The target was a SnoaL-like protein from Geodermatophilus.

Target sequence: MTVSEQHDPVAAYGAAWLATDEQDRRALLARAWAPDGVYCDPLDLVTGREALAAHIAATQASLAGGRVEVTGEPTRHHDSALFHWRITDASGATVLTGLDVVQFDDAGRIRRLTGFFDDAPAAS

Starting minibinder sequence: SRRRLERMLRRQKRHLREQQRKFAALERKKAEIGGSPALRAEIEAVQLFIDLFKRIVRWLEREIAKQ

Predicted structure:
Amino acid sequence: MTVSEQHDPVAAYGAAWLATDEQDRRALLARAWAPDGVYCDPLDLVTGREALAAHIAATQASLAGGRVEVTGEPTRHHDSALFHWRITDASGATVLTGLDVVQFDDAGRIRRLTGFFDDAPAAS
Amino acid sequence: SRRRLERMLRRQKRHLREQQRKFAALERKKAEIGGSPALRAEIEAVQLFIDLFKRIVRWLEREIAKQ
Repeated sequence: MTVSEQHDPVAAYGAAWLATDEQDRRALLARAWAPDGVYCDPLDLVTGREALAAHIAATQASLAGGRVEVTGEPTRHHDSALFHWRITDASGATVLTGLDVVQFDDAGRIRRLTGFFDDAPAAS
Repeated sequence: SRRRLERMLRRQKRHLREQQRKFAALERKKAEIGGSPALRAEIEAVQLFIDLFKRIVRWLEREIAKQ
């Protein structure tokens, strides 16, 4: 992740999901995430940077070498953004896709993320 | 919509069955040649993945039931 990509909070958030070093992930979340920001998906709800960092690490462990990646370009208006993501397994095969809607605070950090599972259409 | 959720459920169940077969194959290998640290770690990793995707399947089943 380049320095200019880390200036974008969605890019920094995506990089946090790719980071394997705990200190790097914490630094990325400090840029991307409001201190009391709320992460919510169909399975889990966590609040704050520390809980989110722990959630990311636990999910990475469950993926056993798989990855969670932000895909494509975010769509943004006012204080909201929408972006797509995919989960791949250790072989690189896509196993789940979806999208997140995020809302930013006045400092431009994510204060709330609501995630949804939404399988990609058949590849074509 | 219900149709989209059902397609998702079928796909996730197929993936889950694939991982369950991998788990069974690794357990057979352990029974044949013994459980090395690497083999035990691989089995544990597959189990964690199965556990996560069972949660996803259960969620899809509940969402379909609401439709």

Every structure and outcome below was computed, with prediction rather than experiment deciding each comparison.

## Trial 1: valine at 48

The first change put valine in place of Leu48, a residue of the binder's second helix that grazed the target's Ala61 and Ser62. In complex with the target, the variant was predicted to lose a great deal of affinity. It yielded no reliable bound arrangement, so its contacts could not be read. Valine is short and branches near the backbone, which may have suited this helical site poorly. The starting design remained the current lead.

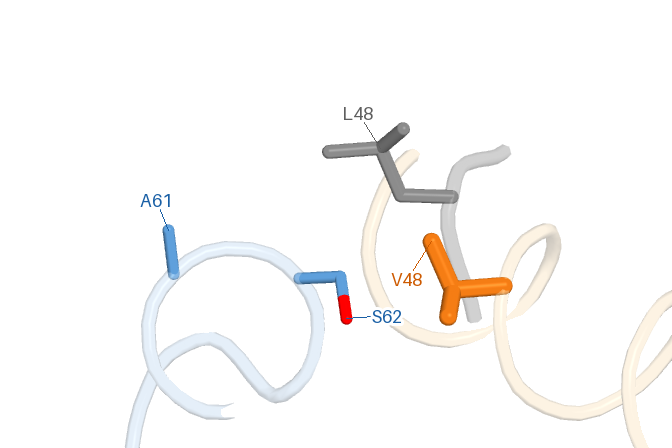
Valine in place of binder Leu48 near target Ala61 and Ser62, with the old side chain gray, the new one orange and target residues blue. Here and below, any dashes link polar atoms that lie close in one sampled model; only those that persist from model to model count as bonds in the text.

## Trial 2: lysine at 48

The same lightly engaged binder residue was changed again, with lysine in place of Leu48. Computationally, this binder compared favorably with the current lead. Lys48 settled against the target's Ser62, probably because its long, flexible chain could lie along the surface while leaving the charged tip in water. The change was carried forward.

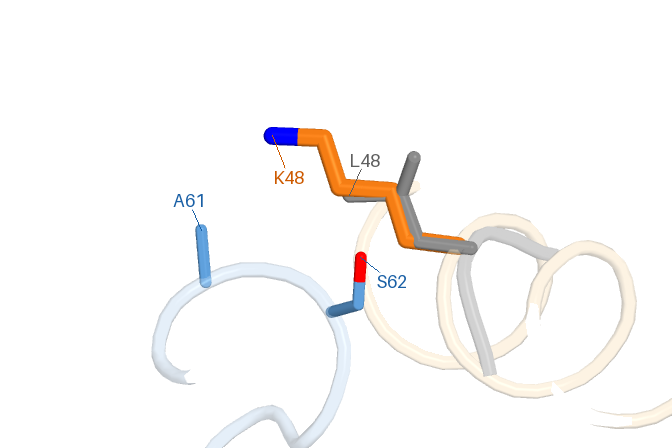
Lysine in place of binder Leu48, with target Ala61 and Ser62.

## Trial 3: leucine at 53

Leucine was tried in place of Phe53, whose ring rested on the target's Val95 from the binder's second helix. Relative to the current lead, the variant was predicted to bind better. Leu53 only brushed Val95, but the binder's Phe49 now packed against that residue. The smaller side chain may have left its neighbor room to fit more closely. Leu53 joined Lys48 in the current lead.

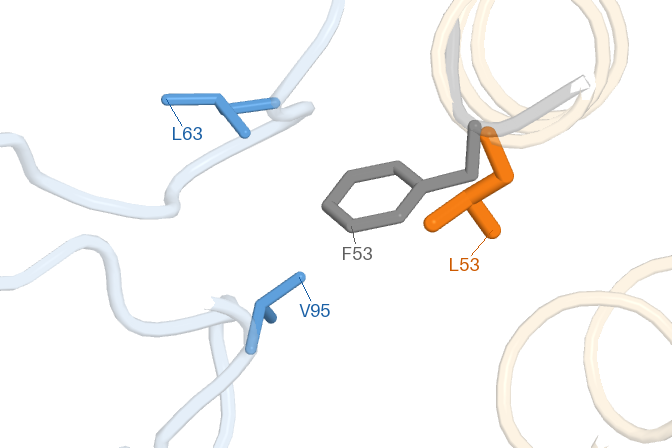
Leucine in place of binder Phe53, with target Leu63 and Val95.

## Trial 4: tyrosine at 8

In the binder's first helix, tyrosine was put in place of Met8, which lay against the target's Phe117 and Asp119. This form performed far worse than the current lead in the prediction.

Tyr8 hydrogen-bonded to the target backbone at Val95 and packed on Leu96, Asp119 and Pro121, but no longer on Phe117. The binder's Arg4 switched its salt bridge from target Asp118 to Asp119, while binder His15 and Ile56 lost their hold on target Val95 and Phe117, respectively. The rigid ring apparently made its new contacts at the expense of the surrounding fit, and it was not kept.

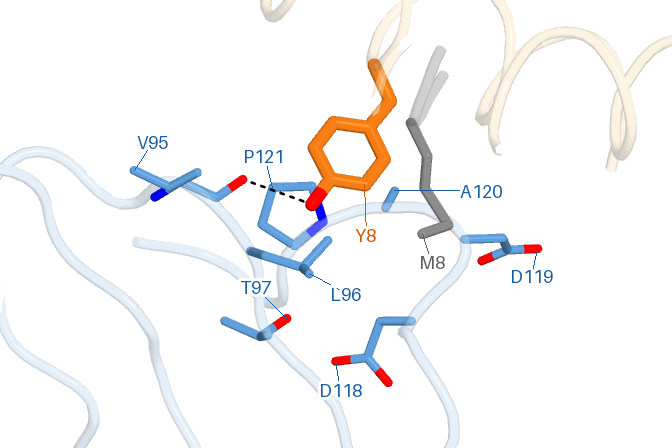
Tyrosine in place of binder Met8, with target Val95, Leu96, Thr97 and Asp118 through Pro121.

## Trial 5: lysine at 18

Lysine in place of Glu18 reversed the charge of a residue in the binder's first helix that had no persistent target contact. Introducing it produced essentially no shift in predicted binding. Lys18 formed a salt bridge with the target's Asp89, and binder Phe49 gained contact with target Ser62. An exposed ion pair often repays little more than the cost of displacing water, which may explain the result. Glu18 stayed.

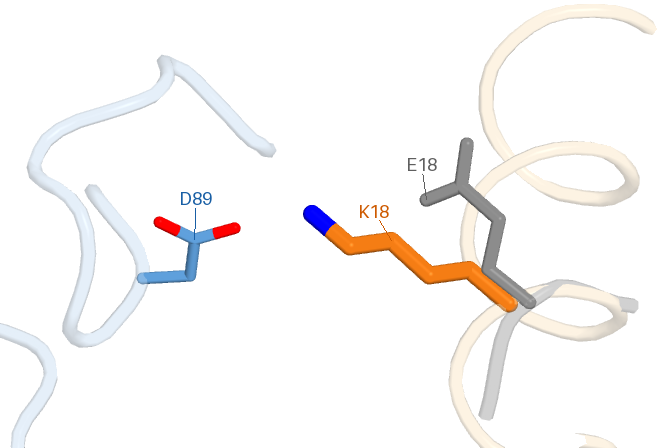
Lysine in place of binder Glu18, with target Asp89.

## Trial 6: serine at 55

Serine was tried in place of Arg55, in the binder's second helix. The arginine packed on the target's Leu43, hydrogen-bonded to its backbone and formed a salt bridge with Asp44. Against the target, the variant was predicted to perform worse than the current lead. Ser55 still touched Leu43, and binder Ala45 picked up target Ala64, but the polar interactions were gone. Serine presumably lacked the reach and charge to supply them, and Arg55 was retained.

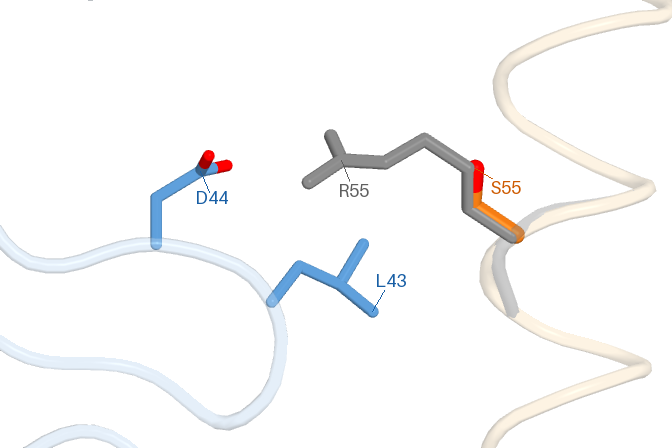
Serine in place of binder Arg55, with target Leu43 and Asp44.

## Trial 7: histidine at 55

Histidine in place of the binder's Arg55 offered a different partner to the target's Leu43 and Asp44. The modelled complex showed this to be a strongly affinity-reducing change. Histidine, shorter than arginine and usually uncharged, kept the packing on Leu43 without the hydrogen bond or salt bridge. Their loss probably contributed, although the contacts did not explain why histidine fared worse than serine. The current lead stood.

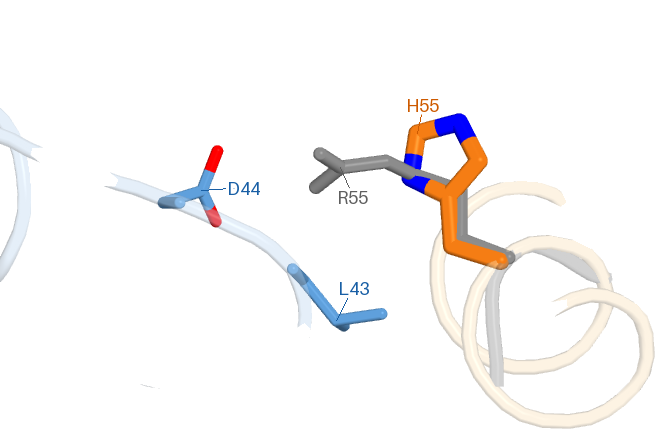
Histidine in place of binder Arg55, with target Leu43 and Asp44.

## Trial 8: phenylalanine at 8

Phenylalanine was put in place of the binder's Met8, which sat on the target's Phe117 and Asp119. Computationally, the variant bound comparably to the current lead. Phe8 kept those partners and also reached target Leu96 and Asp118, while binder Ile56 slipped off target Phe117. The wider contact may have been offset by that loss. Without tyrosine's hydroxyl, the ring was tolerated in this setting, but it was not adopted.

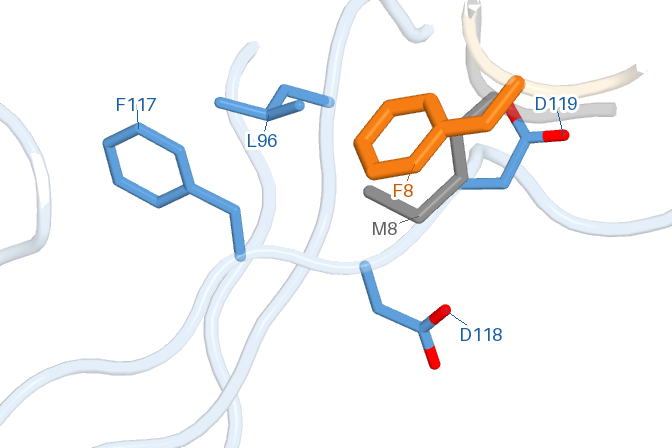
Phenylalanine in place of binder Met8, with target Leu96, Phe117, Asp118 and Asp119.

## Trial 9: glutamate at 52

Glutamate was tried in place of Leu52, which packed on the target's Ser62 from the binder's second helix. Relative to the current lead, its predicted binding was weaker. Glu52 gave up that packing and brought a negative charge close to the target's Asp44. Repulsion and lost nonpolar contact probably outweighed a new hydrogen bond from binder His15 to the backbone of target Val95. Leu52 stayed.

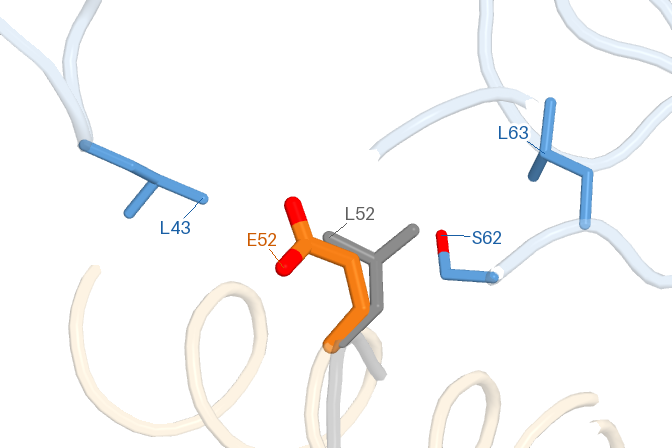
Glutamate in place of binder Leu52, with target Leu43, Ser62 and Leu63.

## Trial 10: valine at 59

Valine in place of Trp59 removed a large ring from the binder's second helix, where it had covered the target's Pro42 and Phe117. In the prediction, this form performed on a par with the current lead. Val59 lay against Pro42 and Leu43 of the target, so modest nonpolar contact with that loop appeared to be enough. The change was not carried forward.

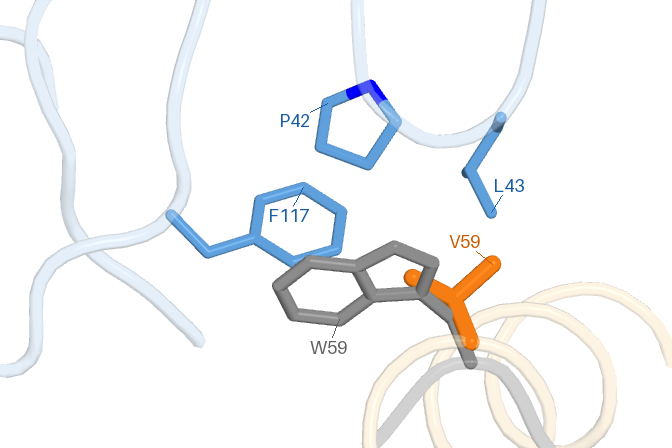
Valine in place of binder Trp59, with target Pro42, Leu43 and Phe117.

## Trial 11: valine at 12

Valine was put in place of Gln12, which hydrogen-bonded from the binder's first helix to the target backbone at Val95. The result was an improvement in predicted binding.

Val12 itself only skimmed the target's Val95 and Leu96. Around it, binder Arg11 gained packing on target Thr94 and Val95, and binder His15 on target Ala93, while binder Phe49 left target Val95 and binder Ile56 left target Phe117. A compact nonpolar residue may have let the first helix sit closer to the target strand, a gain worth more than the hydrogen bond. Val12 entered the current lead alongside Lys48 and Leu53.

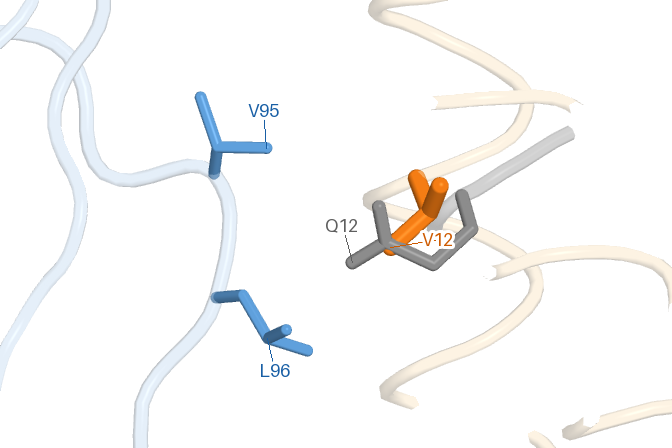
Valine in place of binder Gln12, with target Val95 and Leu96.

## Trial 12: phenylalanine at 8 with Val12

Phenylalanine in place of the binder's Met8 was now tried with Val12 present. Here the methionine touched the target's Phe117, Asp118 and Asp119. The variant was predicted to perform far worse than the current lead.

Phe8 reached the same target residues as in trial 8. This time, however, binder Arg7 lost a salt bridge to target Asp119, binder Arg4 lost its packing there, and binder Arg11 came away from target Thr94. The reseated helix seemed to have less room for a rigid ring, so an earlier neutral result did not transfer to the new background. Met8 was kept.

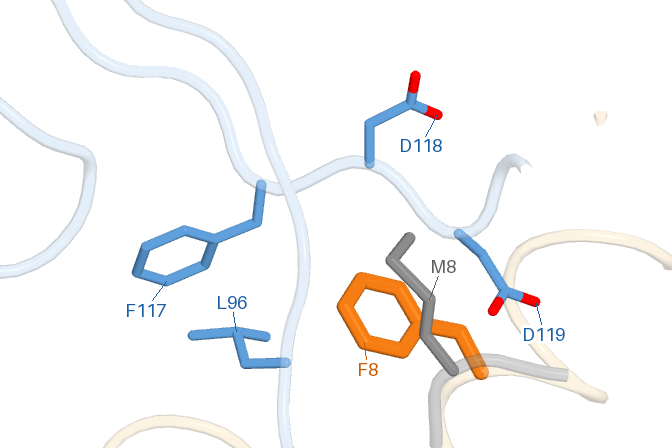
Phenylalanine in place of binder Met8, with target Leu96, Phe117, Asp118 and Asp119.

## Trial 13: lysine at 59

Lysine was tried in place of the binder's Trp59, which by now contacted the target's Pro42, Leu43 and Phe117. For the modelled complex, this was an affinity-neutral change. Lys59 kept the same partners, presumably through its methylene groups, and the binder's Ile56 and Leu60 gained contact with target Phe117. As with valine, an aromatic ring seemed dispensable. The current lead was unchanged.

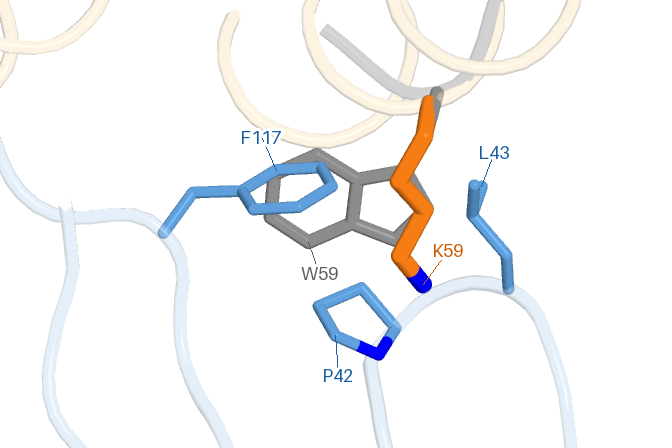
Lysine in place of binder Trp59, with target Pro42, Leu43 and Phe117.

## Trial 14: arginine at 48

Arginine in place of the binder's Lys48 preserved the positive charge of a residue resting on the target's Ser62. The computed binding was comparable to that of the current lead. Arg48 also packed on Ser62, although binder Trp59 lost touch with target Leu43. Either long, basic side chain apparently suited the site, and Lys48 remained.

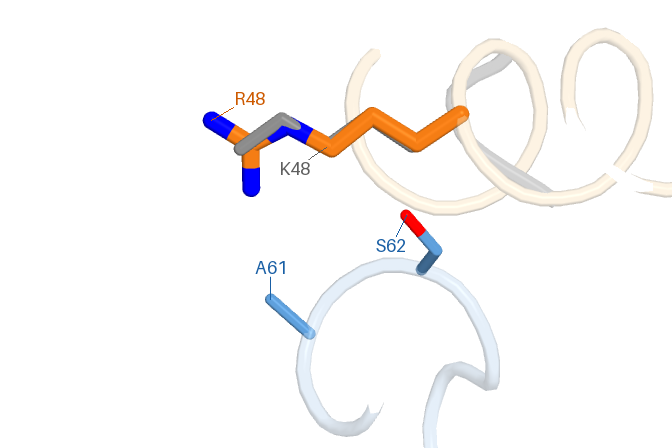
Arginine in place of binder Lys48, with target Ala61 and Ser62.

## Trial 15: phenylalanine at 53

Phenylalanine in place of Leu53 restored the binder's original residue where leucine made only glancing contact with the target's Val95. Relative to the current lead, it was predicted to bind worse. The ring packed on Val95, and binder Ile56 regained target Phe117. However, the binder's Arg11, His15 and Phe49 lost their respective contacts with the target's Thr94, Ala93 and Asp89. In agreement with trial 3, bulk here seemed to keep neighboring residues from seating well. Leu53 stayed.

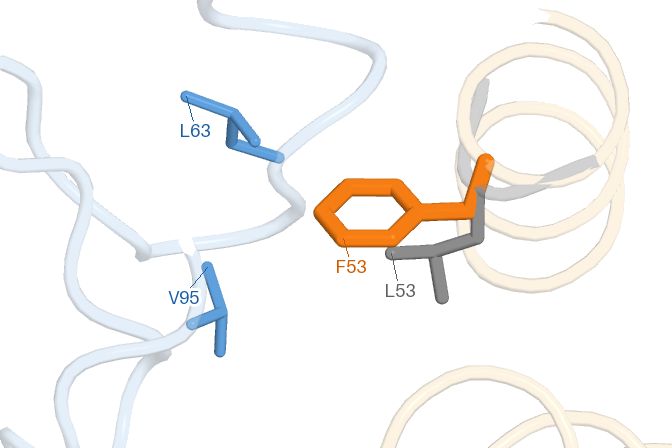
Phenylalanine in place of binder Leu53, with target Leu63 and Val95.

## Trial 16: threonine at 36

Threonine was put in place of Ser36, a binder loop residue with no lasting target contact. This form performed about as well as the current lead in the prediction. Thr36 likewise stayed clear of the target, and the only difference was that binder Trp59 left target Leu43. A conservative change away from the interface probably had little to act on, and it was not adopted.

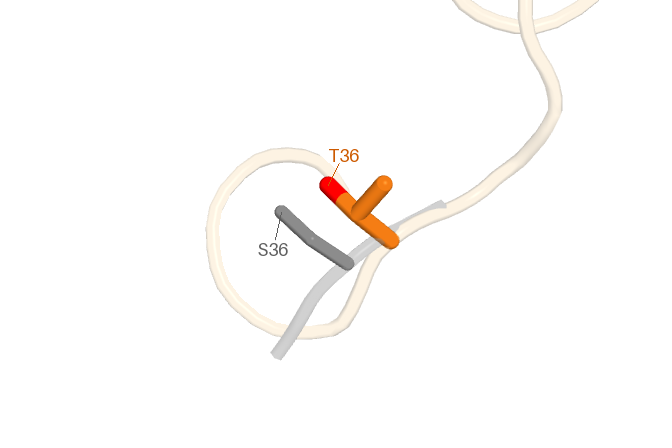
Threonine in place of binder Ser36, with no target residue near enough to be drawn.

## Trial 17: glycine at 55

Glycine in place of the binder's Arg55 removed the side chain that engaged the target's Leu43 and Asp44. A decline in predicted binding followed. Gly55 made only faint contact with Leu43, and glycine also tends to loosen a helix. Like serine and histidine, it lost the hydrogen bond and salt bridge, suggesting that these were the common deficit. Arg55 was retained.

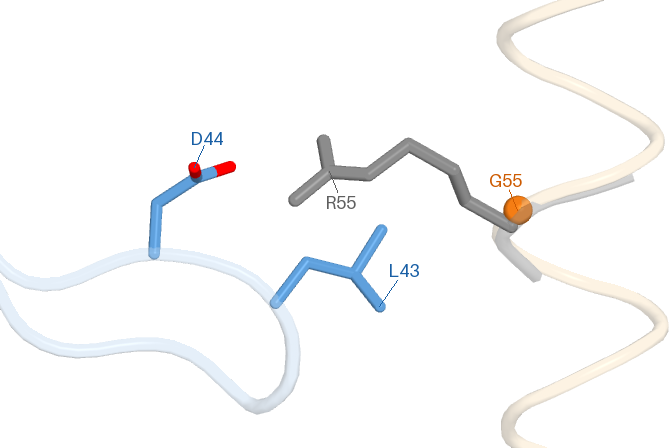
Glycine in place of binder Arg55, with target Leu43 and Asp44.

## Trial 18: asparagine at 4

Asparagine was tried in place of Arg4, which lay early in the binder's first helix, forming a salt bridge with the target's Asp118 and packing on Asp119. The variant's predicted performance matched that of the current lead. Asn4 hydrogen-bonded to Asp118 and kept the contact with Asp119, so a neutral polar partner appeared sufficient. The change was not kept.

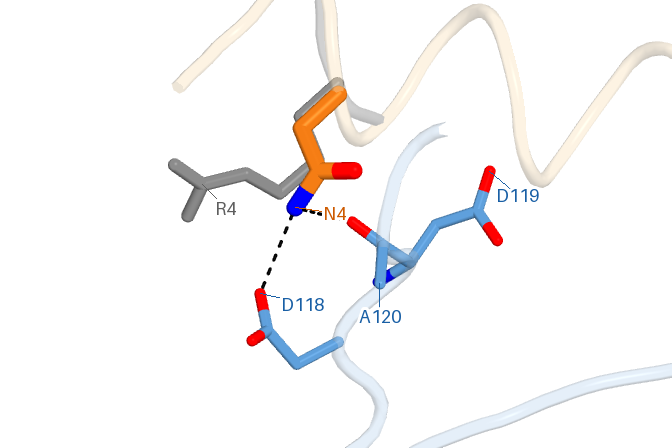
Asparagine in place of binder Arg4, with target Asp118, Asp119 and Ala120.

## What the predictions favored

The best design overall carried valine in place of Gln12, lysine in place of Leu48 and leucine in place of Phe53. It had a confidently modelled interface and was predicted to bind far better than the starting design.

Final sequence: SRRRLERMLRRVKRHLREQQRKFAALERKKAEIGGSPALRAEIEAVQKFIDLLKRIVRWLEREIAKQ

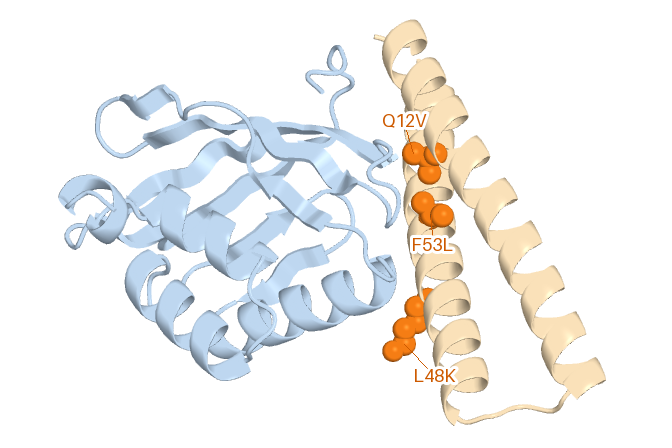
The whole final complex, with the target pale blue, the binder pale orange and side chains that differ from the start as orange spheres.

On the binder's first helix, the predictions favored flexible methionine at 8, against the target's Phe117 through Asp119, and compact valine at 12. This arrangement had binder Arg11 and His15 lying along target Ala93 through Val95. Binder Arg7 and Arg11 also paired with target Asp119, although neither was varied.

On the second helix, they favored arginine at 55 for the target's Leu43 backbone and Asp44, a long basic residue at 48 against target Ser62, and leucine at 52 and 53. Binder Phe49 and Ile56, also untested, supplied nonpolar contact with target Leu63 and Leu96, respectively. Binder position 59 accepted varied side chains that could pack on target Pro42 and Leu43, and the changes tried at 4, 18 and 36 mattered little.

The predictions weighed against valine at binder position 48, an acid at 52 near target Asp44, and shorter replacements for binder Arg55. They also disfavored aromatic rings at 53 and at 8, where tyrosine was costly and phenylalanine became so once Val12 was present. At those sites, a side chain that touched more of the target appeared less useful than one that let its neighbors fit.